Mutations in a minibinder against the ubiquitin-like protein ATG12 from Triparma

Target, ATG12 (possibly one domain of it): MATPTAPSPPKTKIQFVPVGSAPILTKTKYKLSSSEPFSSVSMFLRRILALPQETGLFIYIGNSFSPNPMELVGEIDKCFSVNGELQVHYCLQEAWG
Starting binder, 86 residues: SARARARRVARRVRGYGEQLEEAARQNPRLSPEDARAFRRYGRRLLEIARSGERVFAQLRALRAELRGSDSPLGRLAYRFISNVLQ

A model of the two together, with the target as the first chain:
């Protein structure tokens, strides 16, 4: 039985949106793997912002929804994307209480 | 303190409920049936967030209702509630 060529893992289009005094990105739109946990979004964002490990980083969907770190990016996307993009807000301090 | 924990839980639950209602209005990939479910669970979560000391019991009841759900919303909500109750 021939094994089908594995499809590329699906990607989720993410737009990062700074909140408060968070650093502004020149490039704000990225495609990240849908099969990765949501904690990977934080790790990716820390890397592109060049944040030190001890610097706080908080990410949210909408006003204050912080997904479980183990949720798959693709599952969050299915529920909450708008216009084909998942808008992920970020800040360096917990602004929404 | 237990009061502080309840407030943190209520804030998380409110945020999720608000996001479900927003998604019901804005996510074009939702069928009408799914949008109704998002609105229903969103409203339910907002009520729970306002329930004060009953927030934990109310969350357990909703979690039980969601157990074994086949939908992306149901699975996400079940896992969200499980995480919040830890």
């Amino acid at each position: 039985m021939a094994t089908p060529t594995a499809p590329s893992p699906p990607k989720t289009k993410i737009q990062f949106v700074p909140v408060g005094s968070a650093p502004i990105l020149t490039k704000t739109k990225y495609k990240l793997s849908s099969s990765e946990p949501f904690s990977s979004v934080s790790m990716f964002l820390r890397r592109i912002l060049a944040l030190p490990q001890e610097t706080g980083l908080f990410i949210y969907i909408g006003n204050s929804f912080s997904p479980n770190p183990m949720e798959l990016v693709g599952e969050i996307d299915k529920c909450f994307s708008v216009n084909g993009e998942l808008q992920v807000h970020y800040c360096l301090q917990e602004a929404w209480g | 303190s237990a009061r502080a924990r309840a407030r943190r839980v209520a804030r998380r639950v409110r945020g999720y409920g608000e996001q479900l209602e927003e998604a019901a209005r804005q996510n074009p990939r939702l069928s009408p049936e799914d949008a109704r479910a998002f609105r229903r669970y969103g409203r339910r979560l907002l009520e729970i967030a306002r329930s004060g000391e009953r927030v934990f019991a109310q969350l357990r009841a909703l979690r039980a209702e969601l157990r074994g759900s086949d939908s992306p919303l149901g699975r996400l909500a079940y896992r969200f509630i499980s995480n919040v109750l830890q």

The structures and binding outcomes described here are all computational predictions; none has been measured in an experiment.

1. The first mutant is p.Pro72Ala/p.Arg79Gly/p.Phe80Leu, all on the binder's helix 4. In the starting design, the first parent, Pro72 grazes the target's Glu75, Lys78 and Cys79, Arg79 lies against Glu71 in a salt bridge, and Phe80 packs on Phe65. The mutant's affinity for the target is estimated to be far lower than the parent's, so the parent stays. The model offers no reliable pose. Glycine leaves position 79 with no side chain to meet Glu71, which may contribute, but the three mutations are not separated.

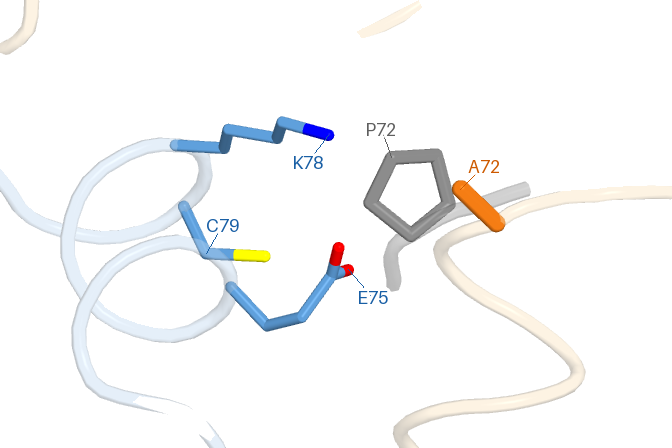
Close-up of p.Pro72Ala laid onto the parent's pose, with the old side chain in gray, the new one in orange and the target's Glu75, Lys78 and Cys79 in blue. Dashes in these pictures mark polar contacts in a single prediction; the text counts only contacts that most of the models share.

2. Next comes p.Arg12Lys/p.Pro72Ala/p.Phe80Arg. In the parent, Arg12 on helix 1 brushes the target's Ser66, while Pro72 and Phe80 make the contacts already described. Binding to the target after these mutations is predicted to be strongly reduced, and the parent is kept. Again no dependable pose emerges. A plausible factor is Arg80, which puts a charge where an aromatic ring had packed on the target's Phe65.

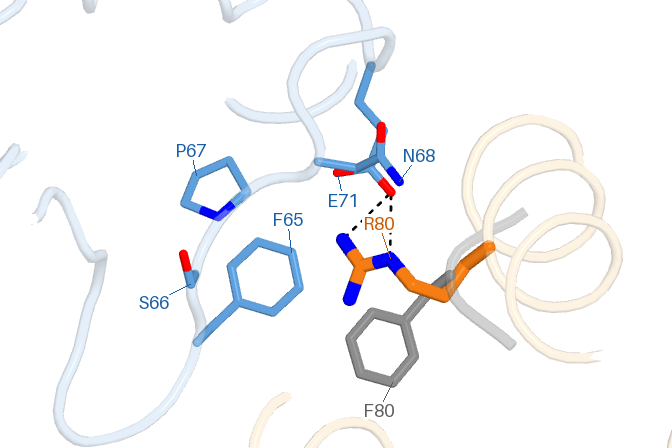
Close-up of p.Phe80Arg with the target's Phe65, Ser66, Pro67, Asn68 and Glu71.

3. The mutant p.Glu18Pro/p.Gln19His/p.Asp70Ser changes two helix 1 residues and one loop residue. Only Gln19 has steady contacts in the parent, packing on the target's Ile61, Phe65 and Phe80. The mutant probably binds the target worse, by the model's estimate, and is not carried forward. Its pose is too uncertain to read. Proline generally sits poorly within a helix, so Pro18 may be part of the problem, though nothing here isolates it.

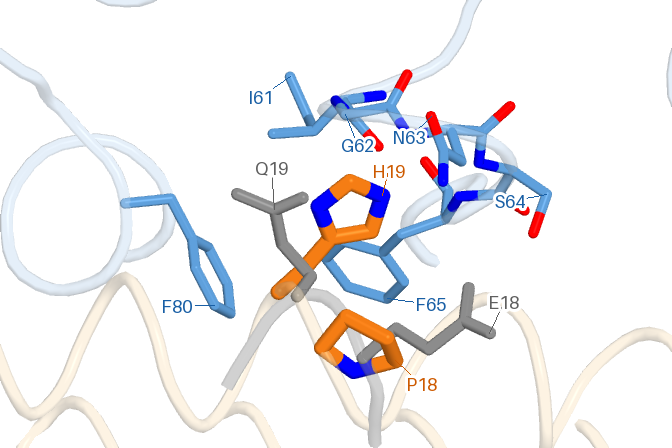
Close-up of p.Gln19His and p.Glu18Pro laid onto the parent's pose, with the target's Ile61, Gly62, Asn63, Ser64, Phe65 and Phe80.

4. In p.Arg29Gln/p.Arg75Gln/p.Arg79His, three arginines are replaced. In the parent, loop residue Arg29 forms a salt bridge with the target's Asp77 and hydrogen bonds to Asp77's backbone and to Ser81. On helix 4, Arg75 pairs with Glu75 and Arg79 with Glu71. The predicted direction for binding is steeply downward, and the parent remains. No trustworthy pose is available, but removing the positive charges that face Asp77 and Glu75 is a likely part of the reason.

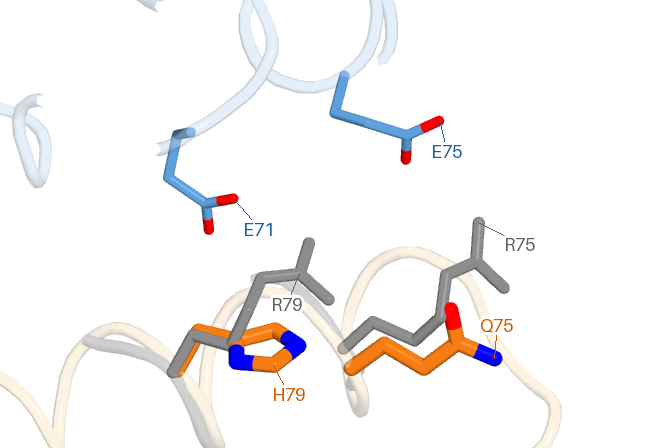
Close-up of p.Arg79His and p.Arg75Gln laid onto the parent's pose, with the target's Glu71 and Glu75.

5. The mutant p.Phe38His/p.Leu76Phe/p.Arg79Gln starts from the same parent. There, Phe38 on helix 2 packs on the target's Cys79, Leu76 on helix 4 packs on Glu71, Glu75, Ile76 and Cys79, and Arg79 contacts Glu71 as before. This set is predicted to outperform the parent by a large margin and becomes the new parent. The pose shifts. His38 now hydrogen bonds to Cys79's backbone, Phe76 adds packing on Phe65 and Phe80, and Gln79 hydrogen bonds to Glu71 and to Asn68's backbone. The binder's Arg75 gains a salt bridge with Glu71. The larger aromatic side chain at 76 probably helps, but the gain belongs to the set.

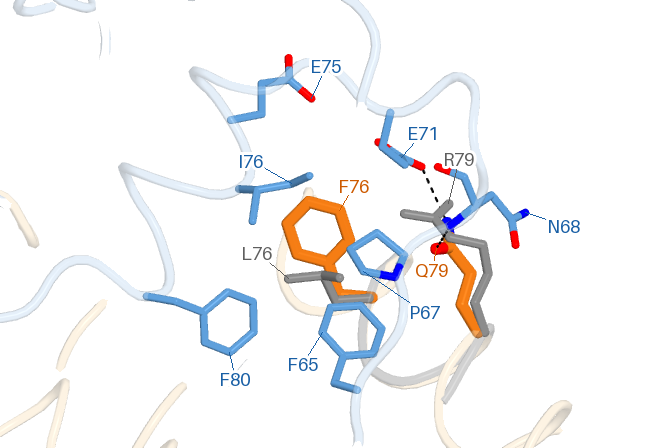
Close-up of p.Leu76Phe and p.Arg79Gln, with the old binder laid onto the new pose and the target's Phe65, Pro67, Asn68, Glu71, Glu75, Ile76 and Phe80.

6. On that parent comes p.Tyr16Phe/p.Gln19Asp/p.Pro72Arg. Tyr16 on helix 1 packs on the target's Phe65 and Phe80, Gln19 now packs only on Phe80, and Pro72 grazes Glu75 and Cys79. The mutant's affinity is estimated to be higher than the parent's, and all three mutations are carried forward. Phe16 keeps both aromatic contacts. Asp19 turns to Asn63, hydrogen bonding to its side chain and backbone, and Arg72 forms a salt bridge with Glu75 despite having Lys78 nearby. The new polar and charged contacts may account for the gain, jointly.

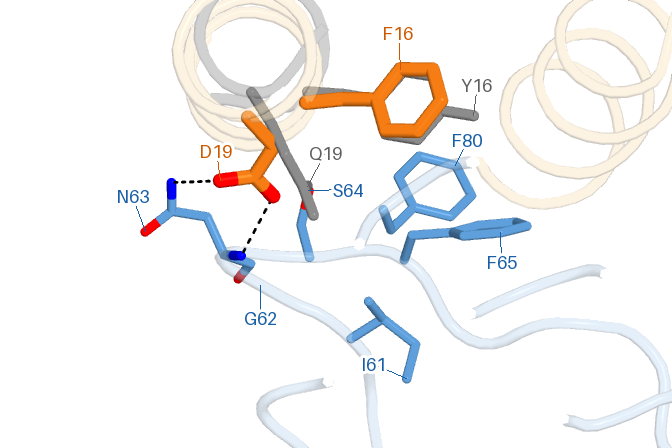
Close-up of p.Gln19Asp and p.Tyr16Phe with the target's Ile61, Gly62, Asn63, Ser64, Phe65 and Phe80.

7. The mutant p.Gly15Gln/p.Arg72Asn/p.Leu73Met alters helices 1 and 4. In the parent, Gly15's backbone hydrogen bonds to the target's Asn63, Arg72 makes its salt bridge with Glu75, and Leu73 packs on Cys79. Binding after these mutations is predicted to be reduced, so the parent stays. Gln15 packs on Asn63, Asn72 keeps a hydrogen bond to Glu75 but no salt bridge, and Met73 only grazes Cys79. These contacts do not show which mutation is responsible.

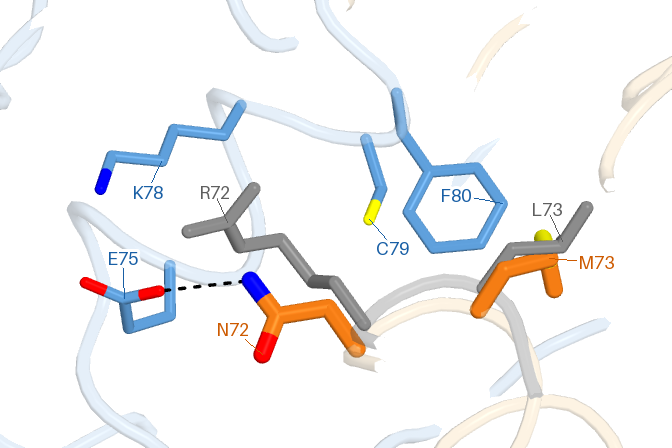
Close-up of p.Arg72Asn and p.Leu73Met with the target's Glu75, Lys78, Cys79 and Phe80.

8. The mutant p.Gln26Asn/p.Arg72Ala tests position 72 again. In the parent, Gln26, on helix 1, packs on the target's Val82 and shares a backbone hydrogen bond with Asn83, while Arg72 contacts Glu75, Lys78 and Cys79. The mutant probably binds about as well as the parent, by prediction, and the parent is retained. Asn26 keeps the backbone bond but loses Val82, and Ala72 barely reaches Glu75. The salt bridge at 72 therefore seems dispensable, at least in this pairing.

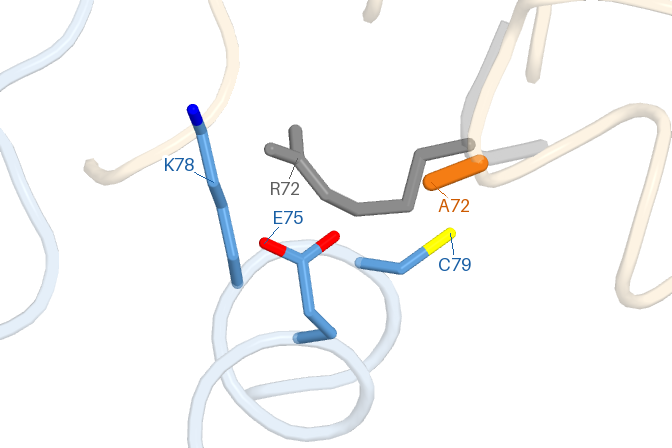
Close-up of p.Arg72Ala with the target's Glu75, Lys78 and Cys79.

9. In p.Gly15Ala/p.Asn83Glu, Gly15 again starts with its backbone bond to the target's Asn63, while Asn83, on helix 4, has no steady contact. The predicted direction for binding is upward, and both mutations enter the new parent. Ala15 packs on the target's Trp96, Glu83 just meets Ser66, and both Arg12's side chain and Phe16's backbone hydrogen bond to Ser64. Alanine's small nonpolar side chain suits Trp96, a likely but unisolated contribution.

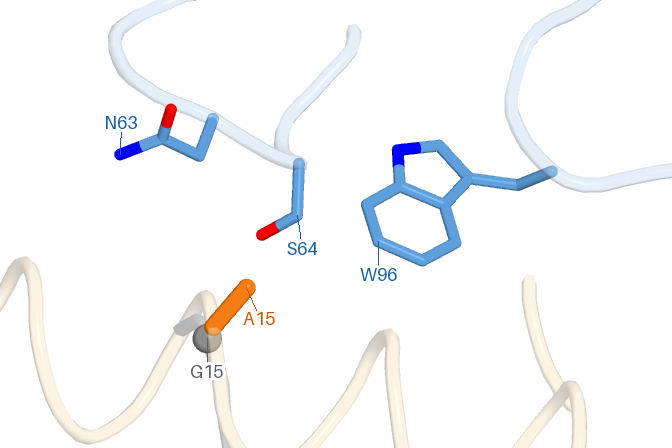
Close-up of p.Gly15Ala with the target's Asn63, Ser64 and Trp96.

10. The mutant p.Ala15Ser/p.Arg29Glu/p.His38Trp changes three contact residues. In the parent, Ala15 packs on the target's Trp96, Arg29 forms a salt bridge with Asp77, and His38 hydrogen bonds to Cys79's backbone. The set is predicted to underperform the parent badly and is dropped. Ser15 loses Trp96, Glu29 only skims Lys78, and Trp38 packs on Cys79 and Phe80 without the hydrogen bond. Reversing the charge near Asp77 is a probable liability.

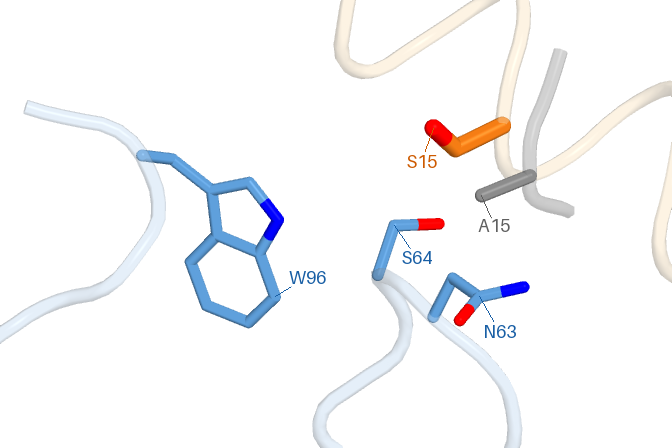
Close-up of p.Ala15Ser with the target's Asn63, Ser64 and Trp96.

11. In p.Arg12Met/p.Arg72Phe, both arginines become nonpolar. The parent's Arg12 hydrogen bonds to the backbone of the target's Ser64 and packs on Trp96; Arg72 holds its salt bridge with Glu75. The mutant's affinity is estimated to be far lower than the parent's, which stays in place. Met12 only touches Ser64 lightly, while Phe72 packs on Thr5, Lys78 and Cys79. Methionine cannot replace Arg12's polar contact, a possible reason for the loss.

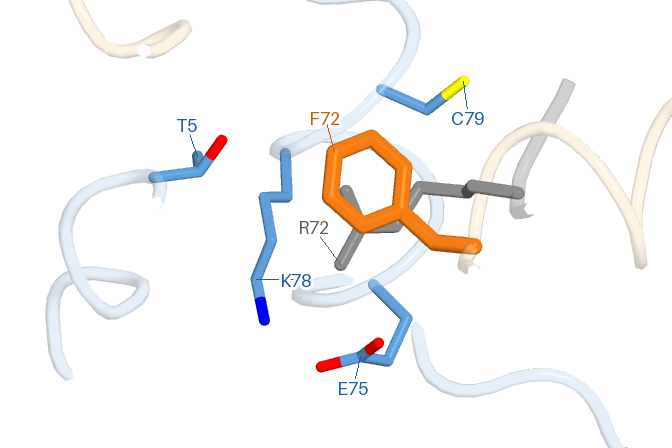
Close-up of p.Arg72Phe with the target's Thr5, Glu75, Lys78 and Cys79.

12. The mutant p.Asp19Ser/p.Phe76Asp/p.Gln79Met alters three contact residues. In the parent, Asp19 hydrogen bonds to the target's Asn63, Phe76 packs across Phe65, Glu71, Glu75, Ile76, Cys79 and Phe80, and Gln79 hydrogen bonds to Glu71 and Asn68's backbone. Binding is predicted to be strongly reduced, and the parent is kept. The pose cannot be trusted. Asp76 would bring negative charge toward Glu71 and Glu75, which probably hurts.

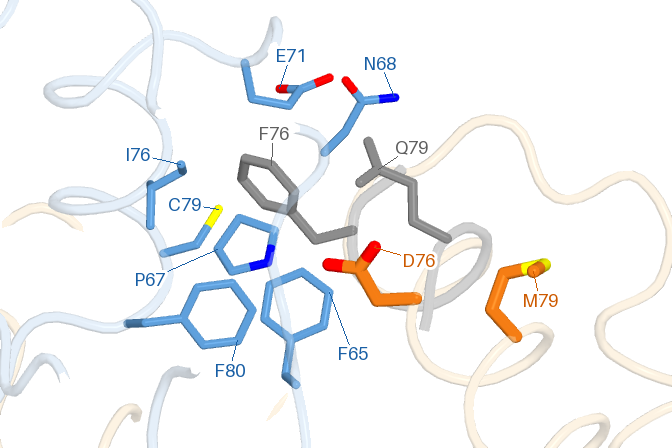
Close-up of p.Phe76Asp and p.Gln79Met with the target's Phe65, Pro67, Asn68, Glu71, Ile76, Cys79 and Phe80.

13. In p.Ala6Ile/p.Asp19Gln/p.Gln79Asn, Ala6 on helix 1 has no steady contact in the parent, while Asp19 and Gln79 have the hydrogen bonds just described. The mutant probably binds much worse, by prediction, and the parent stands. Gln19 finds new partners in the target's Ile61, Ser64 and Phe80, but Asn79 has no steady contact, and Ile6 gains none. Asparagine's shorter side chain may explain the lost contacts at 79.

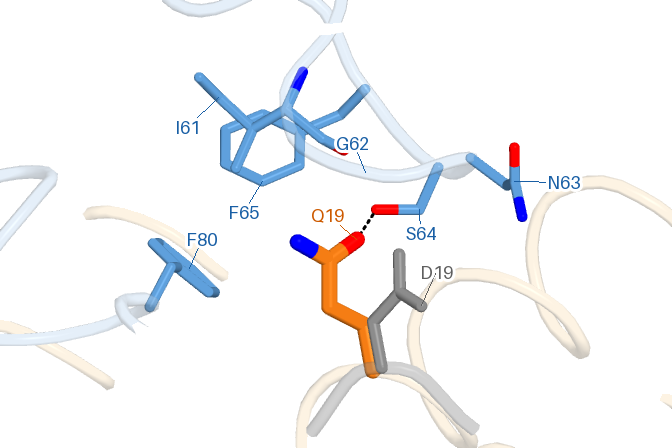
Close-up of p.Asp19Gln with the target's Ile61, Gly62, Asn63, Ser64, Phe65 and Phe80.

14. The mutant p.Asp19Tyr/p.Leu30Ser/p.Phe76Met touches helix 1, a loop and helix 4. In the parent, Leu30 skims the target's Lys78 and Cys79; Asp19 and Phe76 are as before. The predicted direction for binding is sharply downward, and nothing is carried forward. The binder adopts a different pose: Tyr19 reaches Glu71, Glu75, Ile76 and Cys79, Ser30 has no steady contact, and Met76 keeps only Phe65 and Phe80. Losing the aromatic ring at 76 may matter, but the changed pose blurs the comparison.

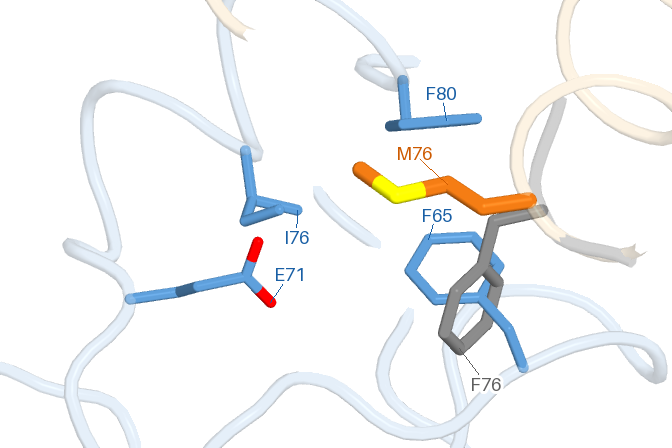
Close-up of p.Phe76Met, with the old binder laid onto the new pose and the target's Phe65, Glu71, Ile76 and Phe80.

15. In p.Phe16Asp/p.Phe76Tyr/p.Glu83Met, the parent's Phe16 packs on the target's Phe65 and Phe80, Phe76 covers its broad patch, and Glu83 lightly touches Ser66. The set is predicted to fall far short of the parent, which remains. No reliable pose is available. Asp16 would set a charge against two aromatic target residues, a likely penalty; the effect of Tyr76 alone stays unknown.

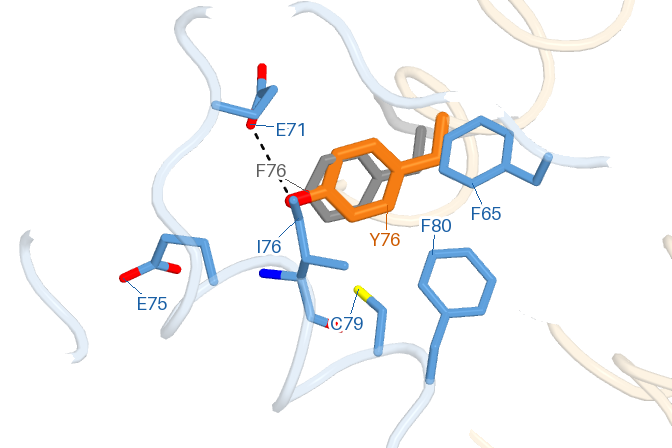
Close-up of p.Phe76Tyr with the target's Phe65, Glu71, Glu75, Ile76, Cys79 and Phe80.

16. The mutant p.Phe16Met/p.Asn27Gln/p.Phe76Thr changes helix 1, a loop and helix 4. In the parent, loop residue Asn27 hydrogen bonds to the backbone of the target's Lys78 and packs on Ser81; Phe16 and Phe76 make their usual contacts. The mutant's affinity is estimated to be far lower than the parent's, so the parent stays. The pose is again unreliable. Threonine is much smaller than phenylalanine and would probably cover less of the patch at 76.

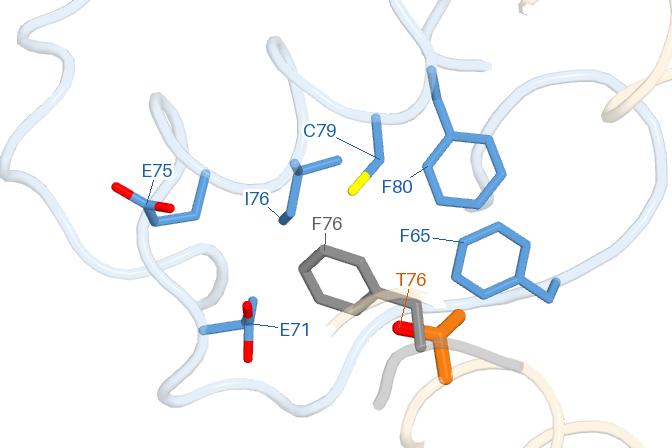
Close-up of p.Phe76Thr with the target's Phe65, Glu71, Glu75, Ile76, Cys79 and Phe80.

The best design is the mutant from paragraph 9, predicted to bind far better than the starting one. It carries p.Gly15Ala/p.Tyr16Phe/p.Gln19Asp/p.Phe38His/p.Pro72Arg/p.Leu76Phe/p.Arg79Gln/p.Asn83Glu.

Final binder: SARARARRVARRVRAFGEDLEEAARQNPRLSPEDARAHRRYGRRLLEIARSGERVFAQLRALRAELRGSDSRLGRFAYQFISEVLQ

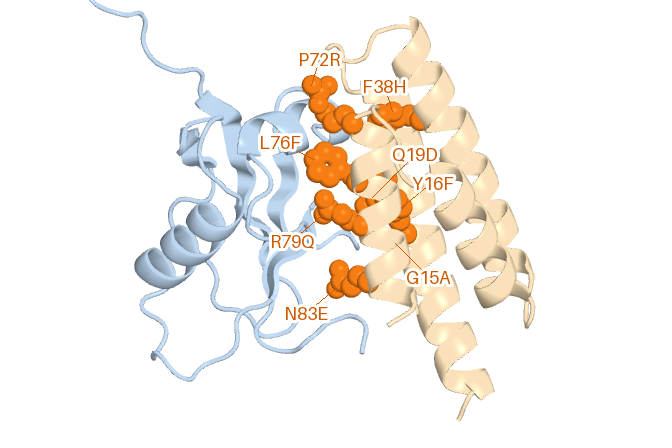
The whole final complex, with the target in pale blue, the binder in pale orange and the side chains that differ from the start as orange spheres.

What this target wants, as far as the predictions go, is an aromatic core with polar and charged contacts around it. They favor phenylalanine at binder position 76, against the target's Phe65, Ile76, Cys79 and Phe80; sets with aspartate, methionine, tyrosine or threonine there all fall far behind. Phenylalanine also looks well suited to positions 16 and 80, where a charge is probably best avoided. Around this core, Arg29 suits the target's Asp77, Gln79 suits Glu71 and Asn68, and Asp19 suits Asn63. Arg12 reaches Ser64 and Trp96, and a small nonpolar residue at 15 fits beside Trp96. His38 and Asn27 supply hydrogen bonds to the target's backbone. Position 72 is more forgiving, since alanine there, paired with p.Gln26Asn, costs little. Because the mutations were always made in groups, these preferences remain inferences about each position, not isolated effects.